The starting design is a nanobody of 118 residues that sits with all three of its CDR loops against EthD, an ethyl tert-butyl ether degradation protein from Halomonas.

Target sequence: MIEVLVLYANRDGMRFDDDYFLKKHVELAKRLLRPYGLNYMRITRGSDRMSPYHAVAHLGIDSLDSFKAAIDTIGSTLFEDIPRFTDVEPLIQVSQVVWEQRLS

Starting nanobody: EVQLVESGGGVVQPGRSLRLSCAASGFDIMFYRMHWVRQAPGKGLEWIGNIALDKSTDYNPSLKSLVTISRDDSTNTLYLQMNSLRAEDTAIYYCARQYIGSKILAYWGKGTLVTVSS

Co-folded model of the target and the binder:
């Protein structure tokens, strides 16, 4: 399983429409990625304006191949939606999940 | 660091074909719309075309029949195939990366020179 991080850095004067992001973009991403093995999605917001990142999306996906198929098919649709909520270019990190445990 | 390095330029005869490469490092090309642009001696920049994440292409109409842009995401490399080369195709050829969510071309290679000469 892989985890994809989409990181939106804090930047002076940046535009970030949190309402559109959570109500429209996250729903779009969930809908488009689910057929490609999306297992979980978590959105985190920086604790304050001094945080390095305003927002981070955490996407759990079955495999790198599934994610590559998604990017090849629906990646443009997802990325072309970004200007609707921000002028920040996201950083994208694809990582292997090497350990995971949910502790209650 | 983000780097784009073009290669495959040189002197070629009119009517021949040439394939240019653009090796990307410091980022995964799979996330980006990538462009080819050229500049002939003493002229401004001329956009050749781009290739999207889904590998669909869009070309300058004046060049559409002569060029093909492709990408190999597994080797992080962008390609420009040029056919039936003419003297007016003599130029420095650049690859460039478009910002995610913008039409800005923020990262450019240093270019590779193609000279079409008899």
């Amino acid at each position: 399983m892989i985890e994809v991080l989409v990181l939106y850095a804090n930047r002076d004067g940046m535009r970030f429409d949190d309402d559109y992001f959570l109500k429209k973009h996250v729903e779009l991403a969930k809908r488009l990625l689910r057929p490609y093995g999306l297992n979980y999605m978590r959105i985190t917001r920086g604790s304050d304006r001094m945080s390095p990142y305003h927002a981070v999306a955490h996407l759990g996906i079955d495999s790198l191949d599934s994610f590559k198929a998604a990017i090849d098919t629906i990646g443009s649709t997802l990325f072309e939606d970004i200007p609707r909520f921000t002028d920040v270019e996201p950083l994208i990190q694809v990582s292997q999940v090497v350990w995971e445990q949910r502790l209650s | 660091e983000v780097q784009l390095v073009e290669s495959g330029g040189g002197v070629v005869q009119p009517g021949r074909s040439l394939r240019l490469s653009c090796a990307a490092s410091g980022f995964d090309i799979m996330f980006y719309r990538m462009h080819w642009v050229r500049q002939a001696p003493g002229k401004g920049l001329e956009w050749i075309g781009n290739i999207a994440l889904d590998k669909s292409t869009d070309y300058n109409p004046s060049l559409k029949s002569l060029v093909t842009i492709s990408r190999d995401d597994s080797t992080n490399t962008l390609y420009l195939q040029m056919n039936s080369l003419r003297a007016e195709d003599t130029a420095i050829y650049y690859c460039a990366r478009q910002y995610i969510g913008s039409k800005i071309l923020a990262y450019w290679g240093k270019g590779t020179l193609v000279t079409v000469s008899s």

Residues are numbered sequentially along each chain, not by an antibody scheme. In CDR1, Met30 rests on the target's helical residues Phe67, Lys68 and Ile71, while the binder's Phe31 lies in a hydrophobic patch formed by target Phe67, Ile71, Phe79, Ile92 and Val94. Leu53 of CDR2 meets target Ile71 and Phe79. CDR3 gathers around Glu89 in a target loop: Arg97 forms a salt bridge to it, Tyr99 leans against it, and Ile100 makes a backbone hydrogen bond to it while also touching target Phe79 and Pro90.

All structures and binding effects here come from a structure prediction model, so they are plausible estimates and not measurements. Each step makes one substitution in the running best and is carried forward only if it is predicted to boost binding.

## Step 1: Met30 to Phe

What happens when Met30 in CDR1 becomes Phe? The substitution is predicted to diminish binding. Methionine lies along target Phe67, Lys68 and Ile71, and a rigid ring may fit less easily in this design. The variant has no reliable pose against which to check that idea.

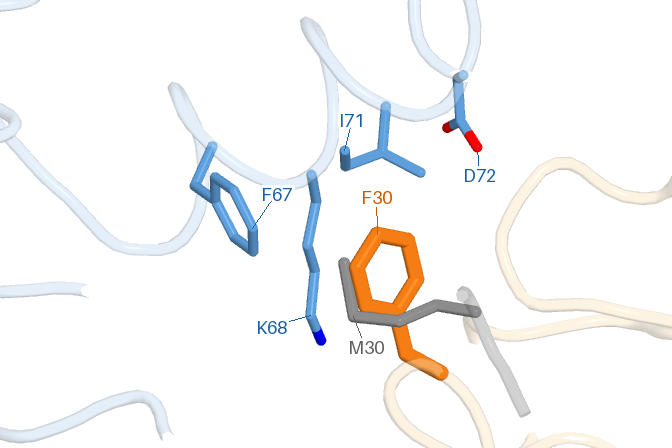
Met30 to Phe, with the old side chain gray, the new one orange, and target Phe67, Lys68, Ile71 and Asp72 blue. These views use one predicted model apiece and draw its polar contacts as dashes; only those that persist from model to model count as bonds in the text.

## Step 2: Arg97 to Asn

How does the design fare with Arg97 to Asn in CDR3? Binding is predicted to diminish. Asparagine is shorter and neutral, so it cannot reproduce the salt bridge to target Glu89. That is a plausible cause, though the model cannot place this variant with confidence.

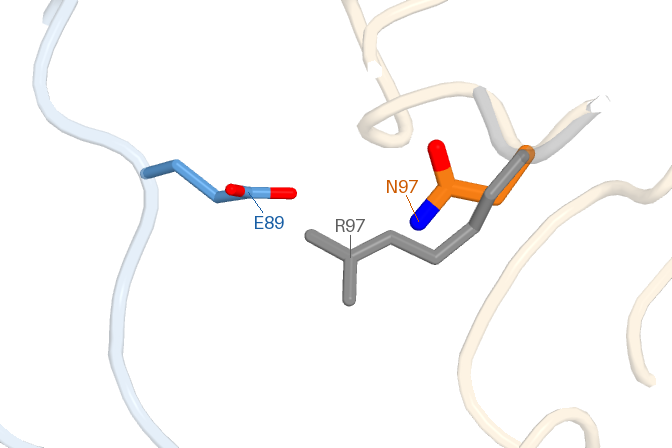
Arg97 to Asn near target Glu89, overlaid on the earlier design's pose.

## Step 3: Asp54 to Ala

What does Asp54 to Ala do in CDR2? It is predicted to diminish binding, leaving the starting design as the running best. The aspartate only grazes target Asp72 and the variant's placement is uncertain, so the contacts do not explain the loss.

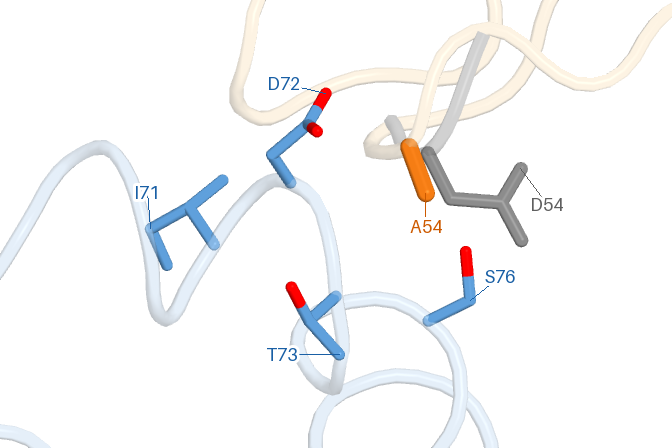
Asp54 to Ala, set on the earlier pose beside target Ile71, Asp72, Thr73 and Ser76.

## Step 4: Gly101 to Val

What if Gly101 in CDR3 becomes Val? This is predicted to boost binding greatly, and the variant becomes the running best. Glycine only brushes target Phe79 and Pro83, whereas valine settles against the target loop at Asp87, Val88 and Glu89 and makes a backbone hydrogen bond to Glu89.

The binder's Ile100 also gains contact with target Ile82, while its Arg97 loses the salt bridge to Glu89. A branched side chain adds surface and restricts the backbone, which probably outweighs the lost charge pair.

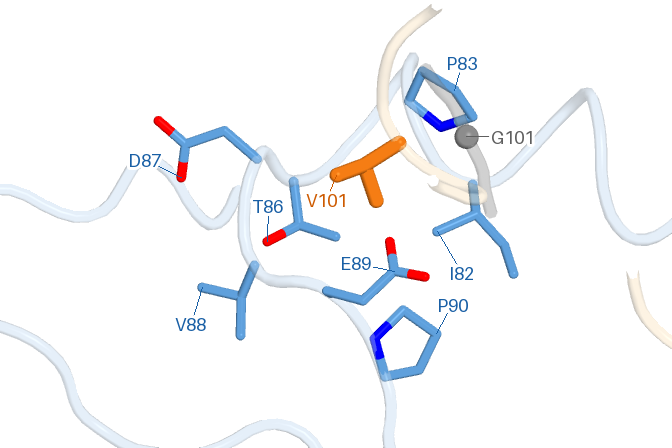
Gly101 to Val beside target Ile82, Pro83 and the stretch from Thr86 to Pro90.

## Step 5: Asp54 to Thr

With Val101 in place, what comes of Asp54 to Thr? Predicted binding diminishes sharply. The CDR2 aspartate makes only glancing contact with target Asp72 and Ser76, and no dependable pose emerges with threonine. Such light contacts do not account for so large a drop.

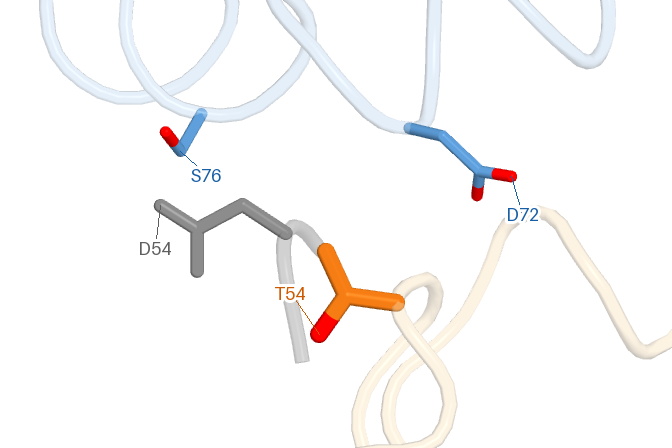
Asp54 to Thr next to target Asp72 and Ser76.

## Step 6: Tyr32 to Thr

What is the effect of Tyr32 to Thr in CDR1? It is predicted to diminish binding greatly. Tyrosine just skims target Glu89 and Pro90, and the model finds no convincing arrangement for the variant. The ring may support the binder's own loops in a way that a small side chain cannot.

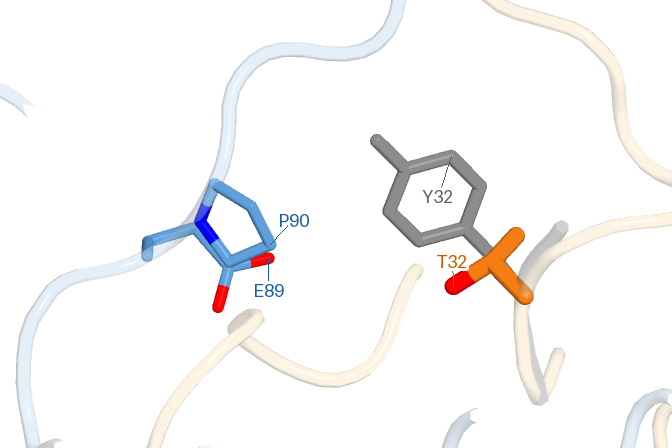
Tyr32 to Thr, superimposed on the earlier pose with target Glu89 and Pro90.

## Step 7: Tyr32 to Trp

And if Tyr32 becomes the larger Trp? Again, binding is predicted to diminish steeply. The light contact with target Glu89 and Pro90 gives way to an uncertain pose. Aromatic character alone is evidently not enough, which suggests that tyrosine's size or hydroxyl group matters.

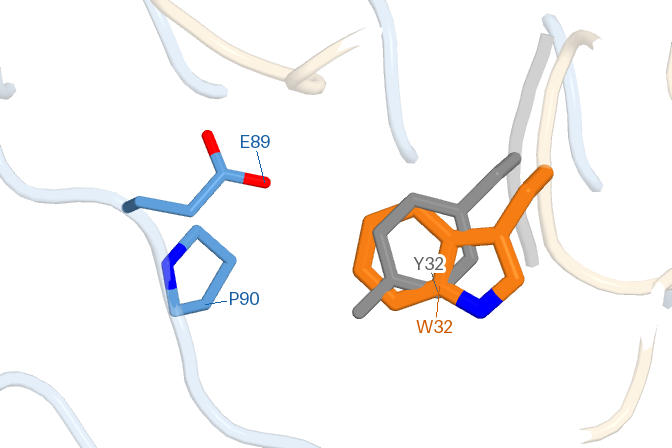
Tyr32 to Trp alongside target Glu89 and Pro90.

## Step 8: Phe31 to Met

How does Phe31 to Met in CDR1 compare with the running best? It is predicted to diminish binding. Methionine keeps the contacts with target Phe67, Ile71, Phe79 and Ile92 but misses Val94. Two salt bridges also disappear, from binder Arg33 to target Glu80 and from binder Lys55 to target Asp72. The more flexible side chain may seat the loops differently.

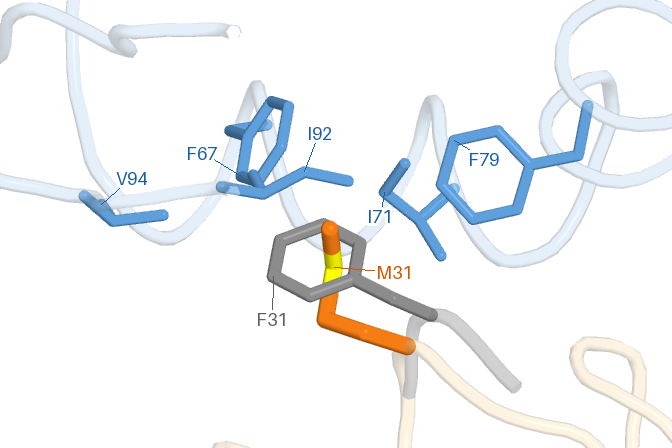
Phe31 to Met among target Phe67, Ile71, Phe79, Ile92 and Val94.

## Step 9: Asp54 to Ser

What about Asp54 to Ser, a small polar residue? This is predicted to diminish binding severely, and the variant cannot be placed reliably. Aspartate hardly reaches target Asp72 and Ser76, yet alanine, threonine and serine all fare worse. Each removes a negative charge, which might help organize the binder's own loops.

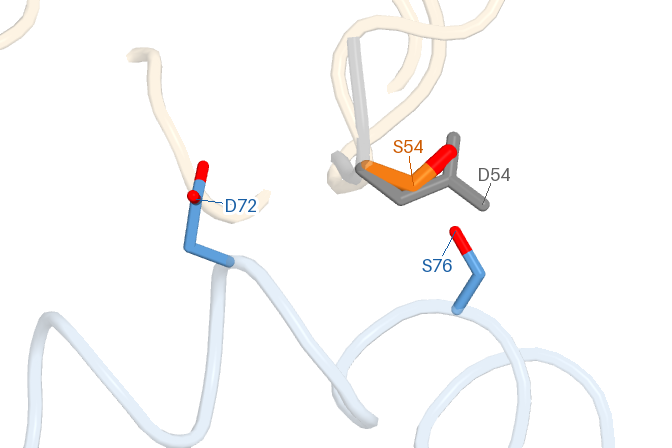
Asp54 to Ser near target Asp72 and Ser76, laid over the earlier pose.

## Step 10: Tyr32 to Arg

What follows when Tyr32 becomes a positively charged Arg? Binding is predicted to diminish. Arginine forms a salt bridge with target Glu89, which tyrosine only skims, and this may be why it costs less than threonine or tryptophan. Surface charge pairs compete with water, and this one apparently does not replace what tyrosine provides.

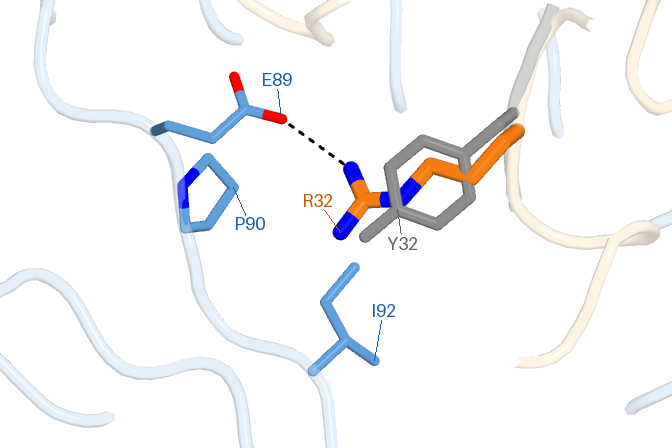
Tyr32 to Arg with target Glu89, Pro90 and Ile92.

## Step 11: Phe31 to Glu

How does the interface respond to Phe31 to Glu? The substitution is predicted to diminish binding greatly. Phenylalanine sits among target Phe67, Ile71, Phe79, Ile92 and Val94, while glutamate yields no trustworthy pose. The likely problem is burying a charge among hydrocarbon side chains that offer it no partner.

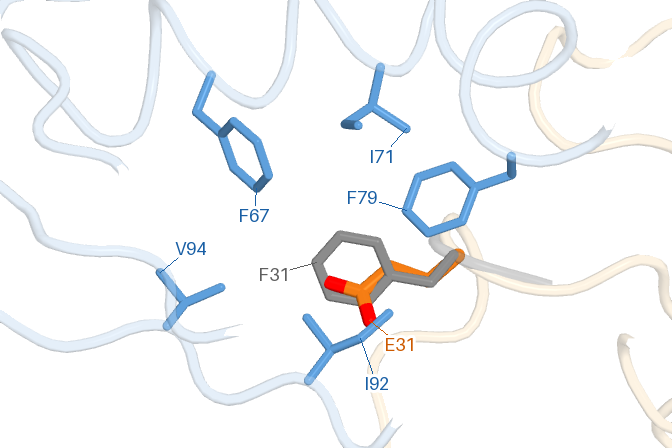
Phe31 to Glu, placed on the earlier pose amid target Phe67, Ile71, Phe79, Ile92 and Val94.

## Step 12: Val101 to Gln

What does Val101 to Gln do in CDR3? Predicted binding diminishes by a wide margin. Valine fits against target Asp87, Val88 and Glu89, but the glutamine variant's position is unclear. A longer, more flexible polar side chain may support neither that close fit nor the backbone hydrogen bond.

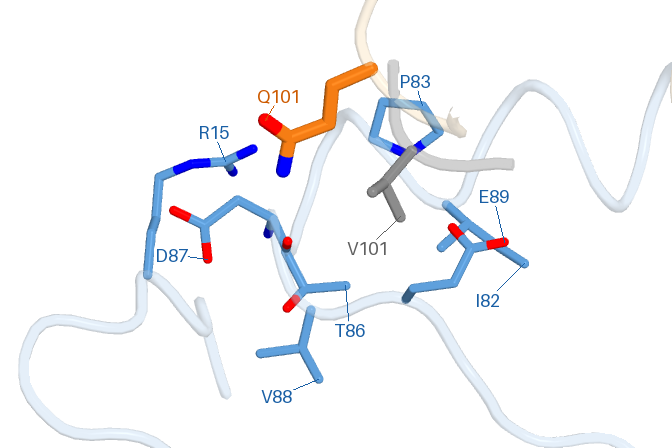
Val101 to Gln on the earlier pose, near target residues including Arg15, Asp87, Val88 and Glu89.

## Step 13: Ile100 to Asn

What if the neighboring Ile100 becomes Asn? That is predicted to diminish binding strongly. Isoleucine spans the target's helical Phe79 and Ile82 and its loop residues Glu89 and Pro90, with a backbone hydrogen bond to Glu89. Asparagine is similar in size but polar, and presumably covers this largely nonpolar surface poorly. The model settles on no clear pose for it.

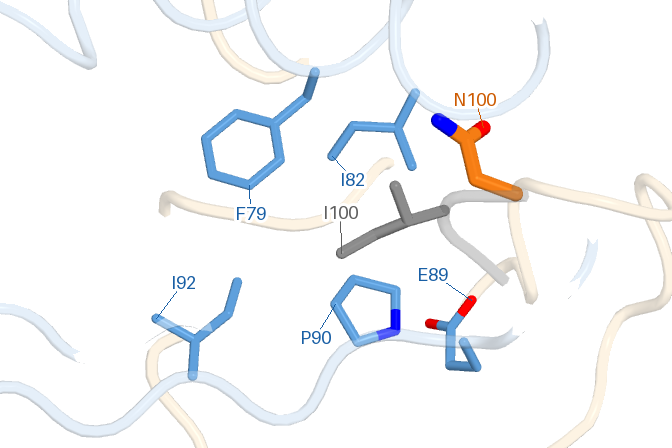
Ile100 to Asn, overlaid on the earlier pose with target Phe79, Ile82, Glu89, Pro90 and Ile92.

## Step 14: Val101 to Asp

Where does Val101 to Asp leave the design? Binding is predicted to diminish drastically. No reliable complex emerges, but aspartate in valine's place would bring a negative charge beside target Asp87 and Glu89. Repulsion may contribute, although neutral glutamine also fares badly, pointing to the loss of valine's compact nonpolar shape.

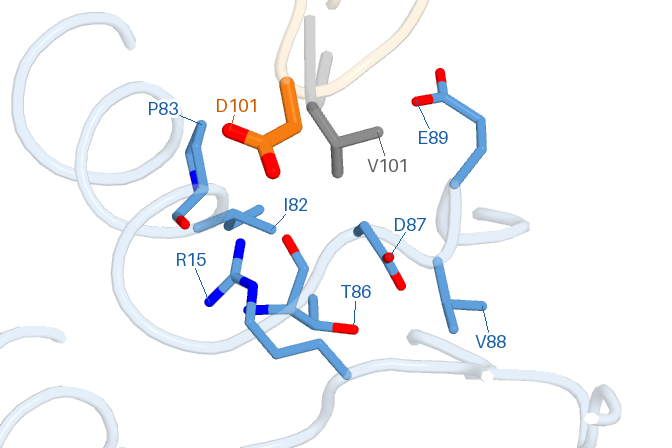
Val101 to Asp, set on the earlier pose by target residues including Arg15, Asp87, Val88 and Glu89.

## Step 15: Arg33 to Tyr

What results from Arg33 to Tyr in CDR1? It is predicted to diminish binding, so the running best still differs from the start only by Val101. Arginine's salt bridge to target Glu80 is replaced by faint contact with Ser76 and Glu80, and the bridge from binder Lys55 to target Asp72 goes too. The ring seems to offer little in return.

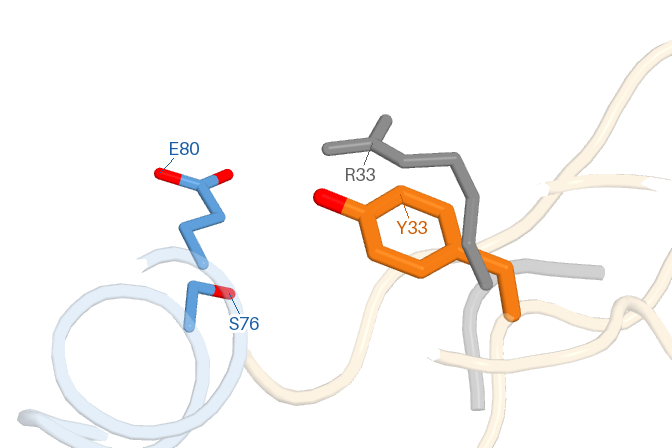
Arg33 to Tyr beside target Ser76 and Glu80.

## Step 16: Phe31 to Leu

What happens with Phe31 to Leu? This substitution is predicted to boost binding, and Leu31 joins Val101 in the running best. Leucine keeps the contacts with target Phe67, Ile71, Phe79 and Ile92 and gives up Val94. Methionine touches the same residues yet fares worse, so these contacts alone do not explain the gain. Leucine's compact, branched shape may suit the patch better than either a ring or a flexible chain.

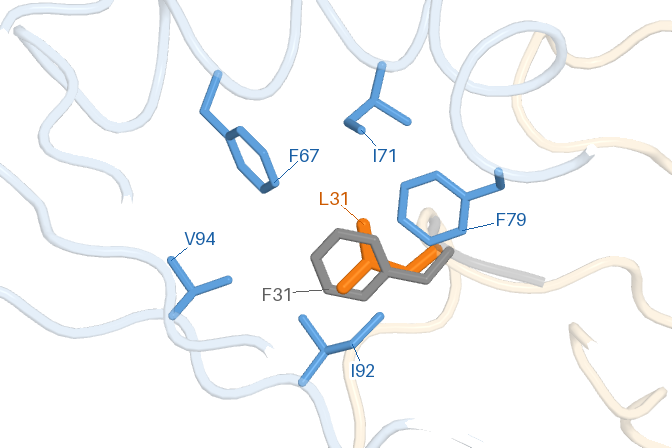
Phe31 to Leu among target Phe67, Ile71, Phe79, Ile92 and Val94.

## Step 17: Met30 to Phe

How does Met30 to Phe fare alongside Leu31 and Val101? Here it is predicted to boost binding, and it is kept. Methionine at this stage rests on target Phe67 and Lys68, and phenylalanine reaches Ile71 as well, although the salt bridge from binder Arg33 to target Glu80 is lost.

The same substitution is unfavorable in step 1. The smaller Leu31 next door may leave room for the ring, but the two backgrounds also differ at position 101, so neither change can take sole credit.

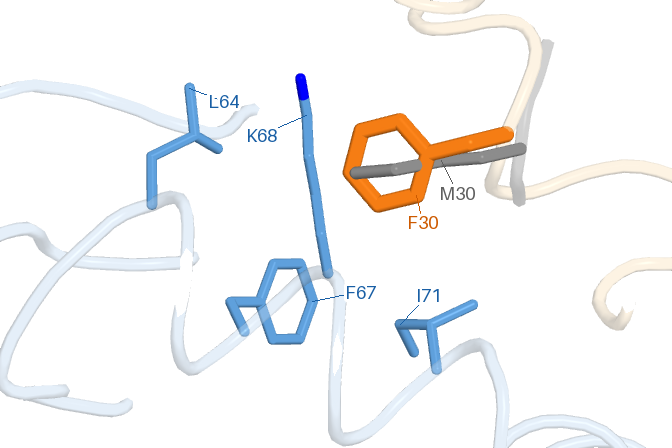
Met30 to Phe against target Leu64, Phe67, Lys68 and Ile71.

## The resulting design

The overall best combines Met30 to Phe, Phe31 to Leu and Gly101 to Val. Together they are predicted to boost binding greatly over the start, and the interface is modelled with confidence.

Its sequence: EVQLVESGGGVVQPGRSLRLSCAASGFDIFLYRMHWVRQAPGKGLEWIGNIALDKSTDYNPSLKSLVTISRDDSTNTLYLQMNSLRAEDTAIYYCARQYIVSKILAYWGKGTLVTVSS

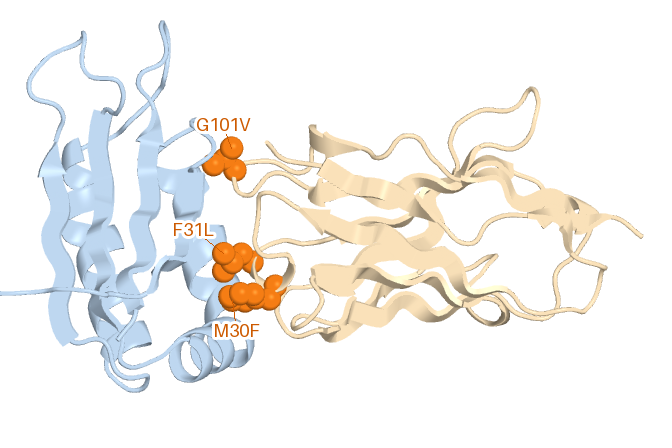
The whole final complex, with the target pale blue, the binder pale orange and the side chains that differ from the start as orange spheres.

## What this target wants

The predictions favor nonpolar side chains of the appropriate shape on two adjoining surfaces. Binder positions 30, 31 and 53 cover the patch around target Phe67, Ile71 and Phe79. Leucine does best of those tried at 31, phenylalanine is favored at 30 once Leu31 and Val101 are present, and the unvaried Leu53 lies against target Ile71, Gly75 and Phe79. Along the target loop from Asp87 to Pro90, the predictions favor the binder's branched Ile100 and Val101, each making a backbone hydrogen bond to target Glu89, with Tyr99 of CDR3 alongside.

They disfavor charge or a flexible methionine at binder position 31, polar replacements at 100 and 101, and glycine at 101. At the rim they favor keeping the binder's Tyr32, Arg33 and Asp54, even though Tyr32 and Asp54 make little contact, and arginine is preferred to asparagine at 97 in the starting design. Salt bridges alone are a poor guide, since predicted binding can fall as one forms and rise as one gives way to closer nonpolar packing.